# Side-chain swaps in a minibinder against a Vibrio PaaI family thioesterase

The binder covered a patch of strands and adjoining loops on a PaaI family thioesterase from Vibrio, where nonpolar side chains lie among charged ones. The structures and binding outcomes described here were all computed, with no experimental measurement behind them.

Target sequence: MDNGFNASHKSCIACGDTQANPISLGLKFQSSENNTVQCRYKVQEEHQGYQGMLHGGVAAMLVDAAMVNWLQIHGITRAMTAELNLRYHQTVAVGEQVDVEAKLVEQRHKIYRLKAKLSVSQQIRVSAEAKFIQAPNTKSA

Starting binder, 72 residues: NQDEEQEAAVEMAEDVFEIIRDRAEAGDDSAYLRMLMAALYEILLEMLSKYKAKDDPRLQYMIDYLERQLAQ

Folding the sequences together gives this model.
Amino acid sequence: MDNGFNASHKSCIACGDTQANPISLGLKFQSSENNTVQCRYKVQEEHQGYQGMLHGGVAAMLVDAAMVNWLQIHGITRAMTAELNLRYHQTVAVGEQVDVEAKLVEQRHKIYRLKAKLSVSQQIRVSAEAKFIQAPNTKSA
Amino acid sequence: NQDEEQEAAVEMAEDVFEIIRDRAEAGDDSAYLRMLMAALYEILLEMLSKYKAKDDPRLQYMIDYLERQLAQ
Repeated sequence: MDNGFNASHKSCIACGDTQANPISLGLKFQSSENNTVQCRYKVQEEHQGYQGMLHGGVAAMLVDAAMVNWLQIHGITRAMTAELNLRYHQTVAVGEQVDVEAKLVEQRHKIYRLKAKLSVSQQIRVSAEAKFIQAPNTKSA
Repeated sequence: NQDEEQEAAVEMAEDVFEIIRDRAEAGDDSAYLRMLMAALYEILLEMLSKYKAKDDPRLQYMIDYLERQLAQ
């Protein structure tokens, strides 16, 4: 069923409900092997920057969303991005099928460092590392 | 081993703190940065209690800084 993450992200441009946000990518991240999460995304013309190429900002959104979804799937809600570092290795063309995945690198207390990558045919096109902190004002009661 | 875990946790907290401090000192007064400050502040207080590290000057400096920022 719906969890708290889906309700709080209904209008999210990356993984929101497309009825709540018609320009959302509607991404659905799922657990995968080696404690990763992943999803597939086909690059739409509406998401291009330079003609025929995925906008670098959209690529950043994809890798950030993968890392946030890793946290959510592992029960870590209300995580805030403190820093996102990206490296753009190769361009991604409109119409290409991308695989986006993320995994935990290190956790100390409520501070998380994750990595993510965006690949086409198993070749890394964008890689990222980010630091997240969990917002402590989430109440269970 | 507890000393190693404490050191690693404080170092990781310092990494995040420096990002926040650098943004604040560059003039970022956004609601988002204030939320990051509040989150890290609570984390640092939990770490102080967990590690019984009241004498750690790194934790005290970070806590004092965030308290001043959040009071604004």

The binder's first helix ran along target Arg108, Ile111, Lys131 and Glu83. Its second lay across target Met80 and Ile133 and reached the loop carrying His109 and Lys110. Each round made swaps in the baseline, the best binder up to that point, and was compared with it.

## Round 1: methionine 12 to valine, glutamate 46 to glutamine

When Val12 and Gln46 were introduced, predicted binding declined sharply. Binder Met12 had spanned target Glu106, Arg108, Ile111, Tyr112 and Arg113, whereas the shorter valine reached only Arg108 and Ile111. Neutral Gln46 lost glutamate's salt bridge to target Lys110 and hydrogen bond to His109. Either loss could have been responsible, and the baseline stood.

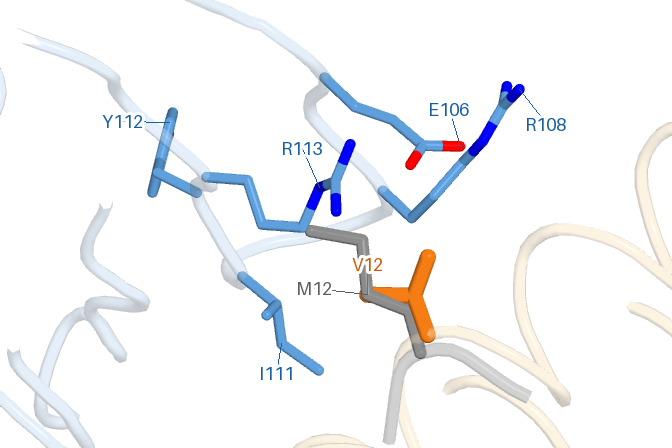
Methionine 12 to valine, with the old side chain gray, the new one orange, and target residues including Arg108 and Ile111 blue. Dashes in these pictures mark polar contacts in a single prediction; a bond that most other predictions lack is treated as absent in the text.

## Round 2: leucine 36 to serine, glutamate 42 to leucine

Predicted affinity after the swaps to Ser36 and Leu42 was greatly reduced, and the binder could not be placed reliably. Binder Leu36 had rested against target Met80, Ala82 and Ile133, and Glu42 against Pro136. Small, polar serine plausibly left that nonpolar patch unfilled, although Leu42 may have contributed. Both swaps were discarded.

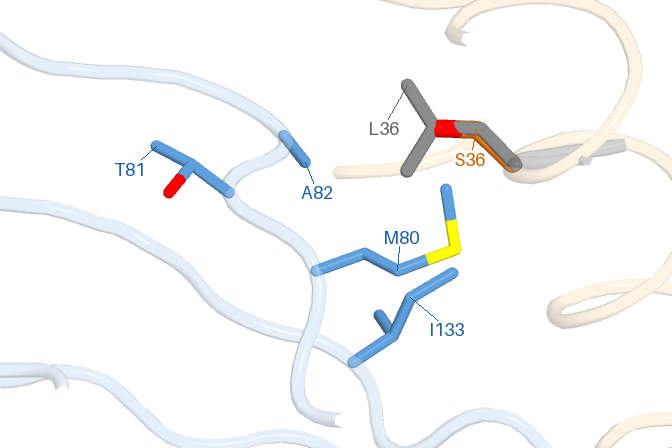
Leucine 36 to serine near target Met80, Ala82 and Ile133, with the variant laid onto the earlier pose.

## Round 3: alanine 39 to valine, leucine 45 to glutamine, aspartate 55 to tyrosine

Once Val39, Gln45 and Tyr55 were in the sequence, predicted affinity was higher. Binder Val39 touched target Ile133 and Ala135 as alanine had, and its extra methyl groups may have filled the space more snugly. Positions 45 and 55 had no lasting target contact before or after, though indirect effects remained possible. All three swaps entered the baseline.

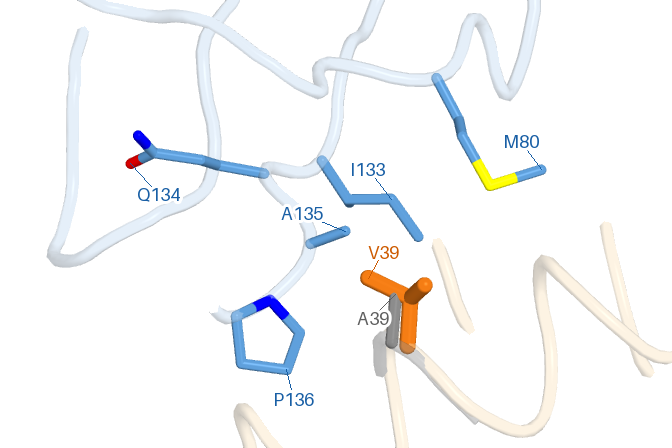
Alanine 39 to valine beside target Ile133 and Ala135.

## Round 4: methionine 12 to tryptophan, alanine 13 to methionine

The Trp12 and Met13 variant was predicted to bind far worse, with no dependable binding position. Flexible binder Met12 had fitted among target Arg108, Ile111 and their neighbors, while Ala13 only grazed Ile111. A rigid indole beside a second enlarged side chain may have crowded the site. The baseline was kept.

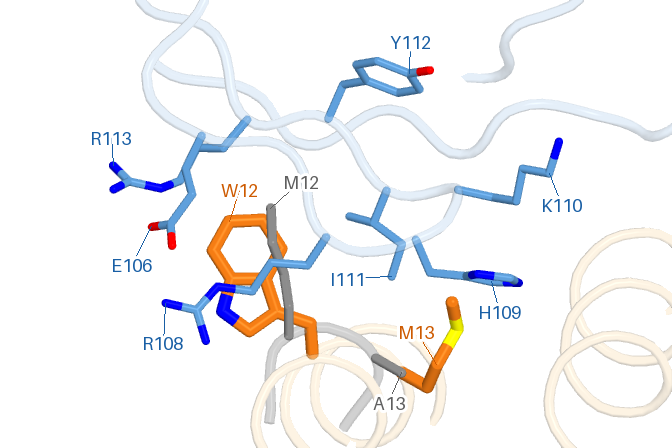
Methionine 12 to tryptophan and alanine 13 to methionine near target Arg108, Ile111 and Arg113.

## Round 5: valine 39 to alanine, tyrosine 51 to leucine

For Ala39 with Leu51, the computed call was weaker binding. Alanine retained target Ile133 but no longer reached Ala135, and binder position 51 had no steady partner with either residue. Elsewhere, binder Val16 lost target Lys131, Ile43 lost Ile133, and Glu46 lost its hydrogen bond to His109, suggesting a looser fit. Neither swap was retained.

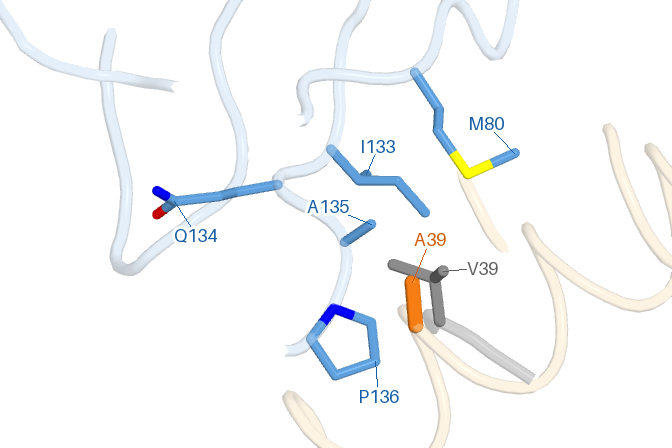
Valine 39 to alanine next to target Ile133 and Ala135.

## Round 6: glutamate 5 to arginine, arginine 23 to methionine, isoleucine 43 to alanine

Modelled engagement of the target by the Arg5, Met23 and Ala43 variant waned severely, leaving its placement uncertain. Binder Glu5 had paired with target Arg108, Arg23 had brushed Ala82, and Ile43 had nestled against Lys110, Ile111 and Ile133. Charge repulsion at position 5 and lost bulk at position 43 were both plausible causes. The baseline remained.

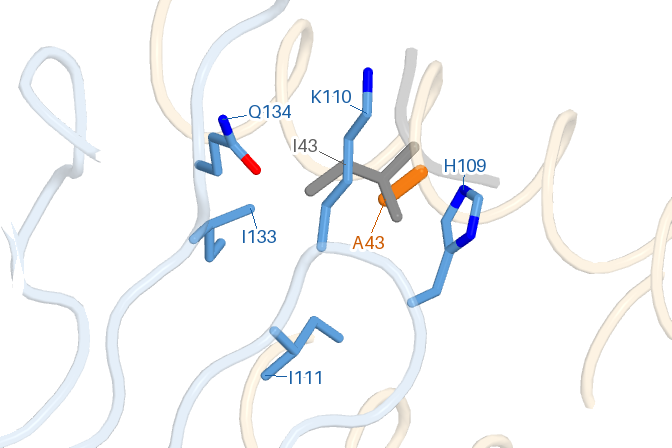
Isoleucine 43 to alanine near target Lys110, Ile111 and Ile133.

## Round 7: tyrosine 32 to alanine, glutamate 46 to lysine

When Ala32 and Lys46 were introduced, predicted binding fell steeply. Binder Tyr32 had lain on target Met80 and hydrogen-bonded to the Thr81 backbone, while Glu46 had engaged His109 and Lys110. The binder adopted a different pose, with Ala32 against target Thr81 and Leu84, and Lys46 skimming Gln48 and His55. Removing the ring and reversing the charge may together have dislodged it. The swaps were dropped.

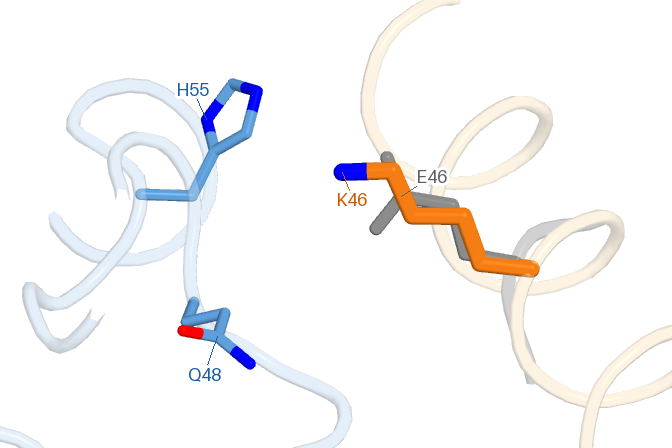
Glutamate 46 to lysine near target Gln48 and His55, with the old binder laid onto the new pose.

## Round 8: glutamate 5 to arginine, methionine 12 to arginine, tyrosine 32 to glutamate

Computed affinity after the swaps to Arg5, Arg12 and Glu32 was much reduced. Binder Arg12 gained a salt bridge to target Glu106 and kept Arg108 and Ile111, but gave up Tyr112 and Arg113. Arg5 lost the pairing with target Arg108, and Glu32 made only glancing contact with Met80 and Thr81. The new salt bridge apparently could not offset these losses, and the baseline stood.

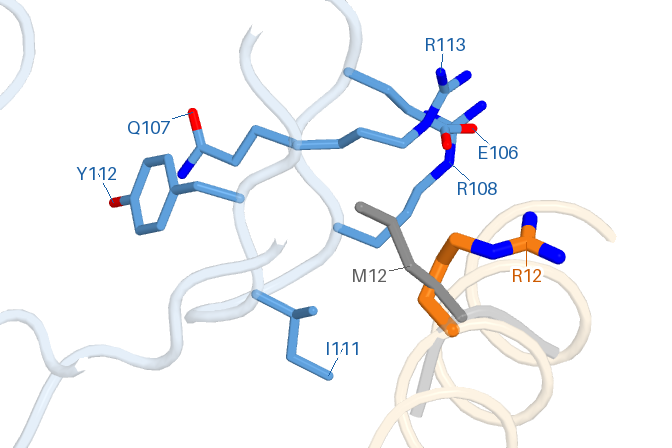
Methionine 12 to arginine among target Glu106, Arg108 and Ile111.

## Round 9: alanine 9 to aspartate, alanine 13 to valine, valine 16 to leucine

Once Asp9, Val13 and Leu16 were in place, predicted affinity was far lower, and no reliable complex emerged. Binder Ala9 and Ala13 had lightly touched target Arg108 and Ile111, respectively, and Val16 had sat against Lys131 and Ile133. All three swaps added bulk, so this helix face may have lacked room. None was kept.

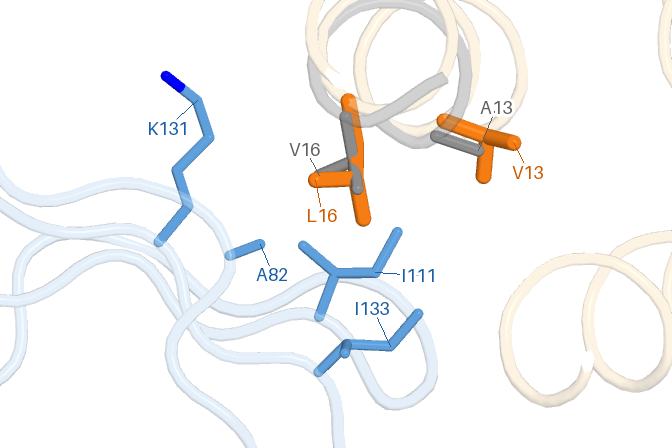
Valine 16 to leucine and alanine 13 to valine near target Ile111, Lys131 and Ile133.

## Round 10: isoleucine 19 to arginine, lysine 50 to glutamate

The Arg19 and Glu50 variant was predicted to bind better. Binder Arg19 lay against target Glu83 as isoleucine had, without a salt bridge. Glu50 hydrogen-bonded to target His109, which Lys50 had not engaged, while Glu46 lost its own bond there. Binder Ile43 also reached His109, and Asp15 paired with target Lys131 despite approaching the like-charged Glu83. An acid plausibly suited the basic loop better than lysine did. Both swaps joined the baseline.

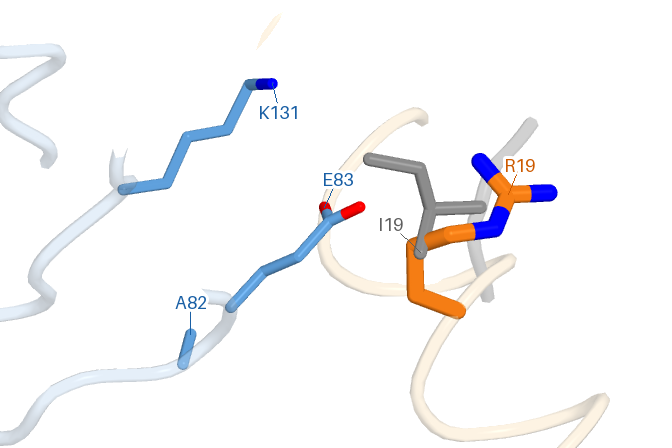
Isoleucine 19 to arginine near target Glu83 and Lys131.

## Round 11: valine 39 to alanine, tyrosine 61 to lysine, glutamate 67 to arginine

For Ala39 with Lys61 and Arg67, the computed call was weaker binding. Alanine still touched target Ile133 and Ala135, and the two swaps in the binder's third helix had no steady partners, so the contacts did not explain the decline. It agreed with rounds 3 and 5 in pointing toward valine, although position 39 never changed alone. The baseline was retained.

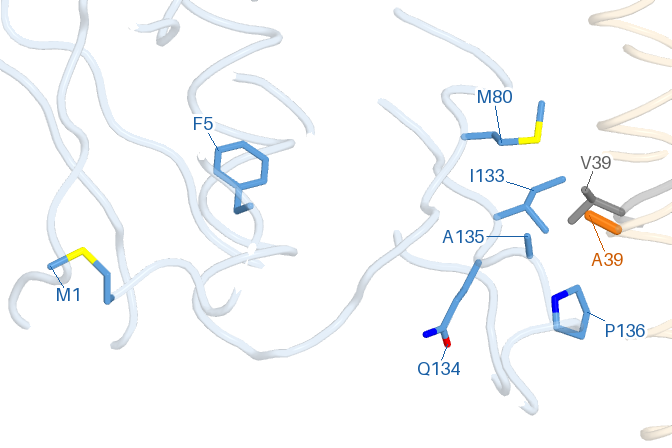
Valine 39 to alanine near target Met80, Ile133 and Ala135.

## Round 12: valine 16 to serine, alanine 38 to arginine

Modelled engagement by the Ser16 and Arg38 variant waned markedly. Binder Val16 had pressed against target Lys131, whereas serine merely brushed Lys131 and Ile111. Position 38 stayed clear of the target, making lost nonpolar packing at position 16 the likelier explanation. The variant was set aside.

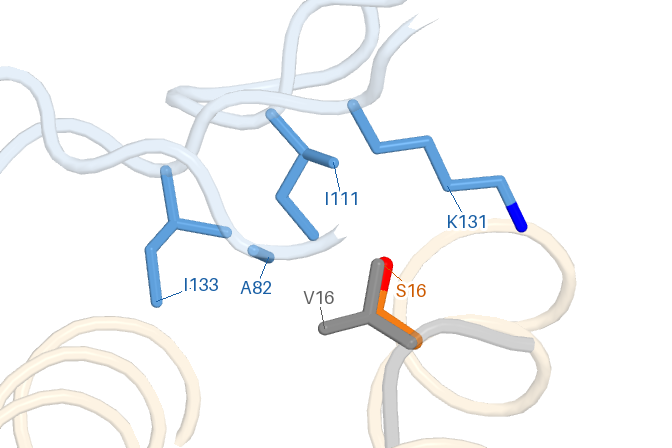
Valine 16 to serine near target Ile111, Lys131 and Ile133.

## Round 13: arginine 19 to tyrosine, leucine 36 to serine

When Tyr19 and Ser36 were introduced, predicted binding declined sharply. Binder position 19 moved from target Glu83 to Ala82, and Ser36 kept only faint contact with Met80 and Ile133. Binder Glu5 and Ala8 both lost target Arg108, though Ala9 gained it. As in round 2, the result suggested that serine was a poor substitute for leucine. The baseline stayed.

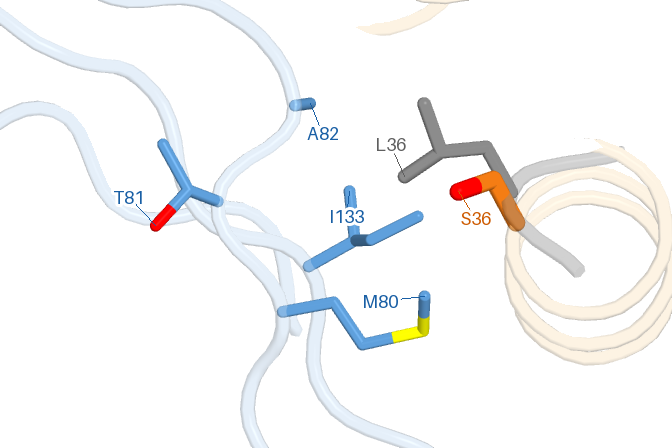
Leucine 36 to serine facing target Met80, Ala82 and Ile133.

## Round 14: isoleucine 43 to valine, glutamate 46 to lysine

Predicted affinity after the swaps to Val43 and Lys46 was greatly reduced. Binder Ile43 had contacted target His109, Lys110, Ile111, Ile133 and Pro136, but valine kept only Lys110. Lys46 lost the salt bridge to Lys110 and just grazed target His109 and Ser140. Charge repulsion may have compounded the lost packing. Neither swap was carried forward.

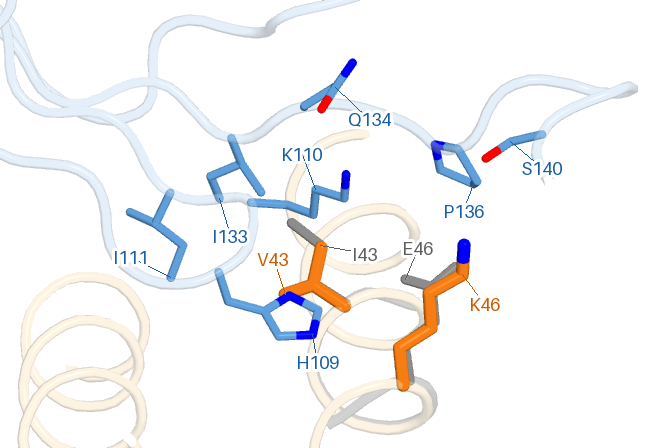
Isoleucine 43 to valine and glutamate 46 to lysine near target His109, Lys110 and Ile133.

## Round 15: leucine 40 to alanine, serine 49 to leucine

Once Ala40 and Leu49 were in the sequence, predicted affinity was essentially unchanged. Binder position 40 only skimmed target Ile133 with either residue, and position 49 had no steady partner. Both appeared peripheral, and binder Ile43 lost target His109 without evident cost. The baseline was left as it was.

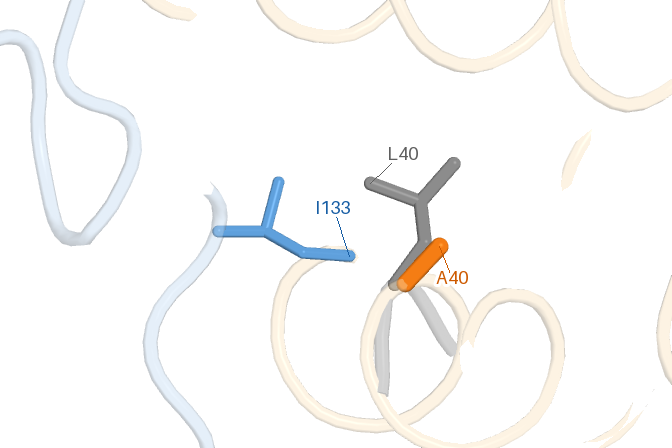
Leucine 40 to alanine beside target Ile133.

## Round 16: arginine 19 to isoleucine, methionine 35 to glutamine

The Ile19 and Gln35 variant was predicted to bind about equally well. Binder Ile19 still met target Glu83, and Gln35 replaced methionine against Met80. Binder Asp15 lost both its salt bridge to target Lys131 and its unfavorable approach to Glu83. Arg19 thus seemed dispensable, hinting that Glu50 mattered more in round 10. The baseline was unchanged.

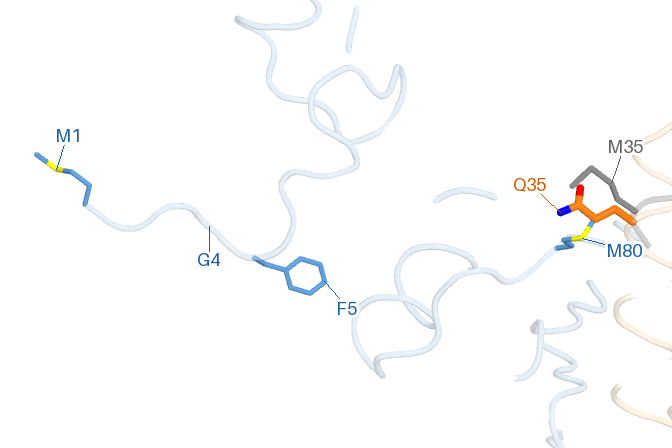
Methionine 35 to glutamine near target Met80.

## The final design and what the target favored

The best design came from round 10, was predicted to bind far better than the start, and had a confidently modelled interface. It carried Val39, Gln45 and Tyr55 from round 3, plus Arg19 and Glu50.

Final binder: NQDEEQEAAVEMAEDVFERIRDRAEAGDDSAYLRMLMAVLYEILQEMLSEYKAKYDPRLQYMIDYLERQLAQ

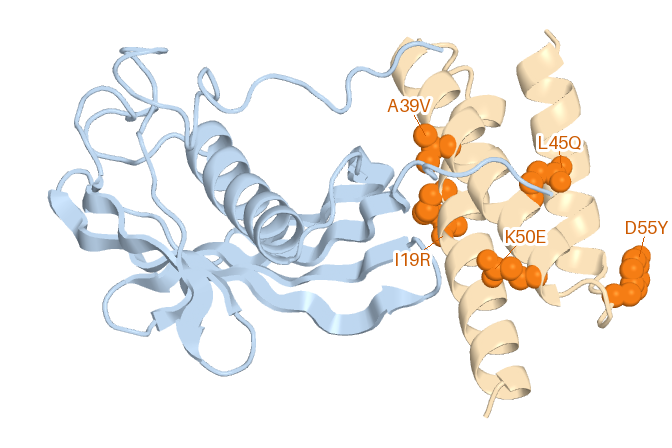
The final complex, with the target pale blue, the binder pale orange, and side chains differing from the start as orange spheres.

Because swaps always came in groups, the preferences at single positions were inferences. The predictions favored well-fitted nonpolar side chains on the binder: flexible Met12 across target Arg108, Ile111 and Arg113, compact Val16 against Lys131, Leu36 over Met80, Ala82 and Ile133, Val39 beside Ala135, and Ile43 between Ile133 and the His109 loop. They also favored aromatic Tyr32 at target Met80 and Thr81, and acids facing the target's basic edge, with Glu5 at Arg108, Glu46 at Lys110 and Glu50 at His109.

Binder positions 19, 35, 40 and 49 tolerated some change. The predictions argued against shrinking the central nonpolar side chains, adding bulk around positions 12, 13 and 16, and placing positive charge opposite target Arg108 or Lys110.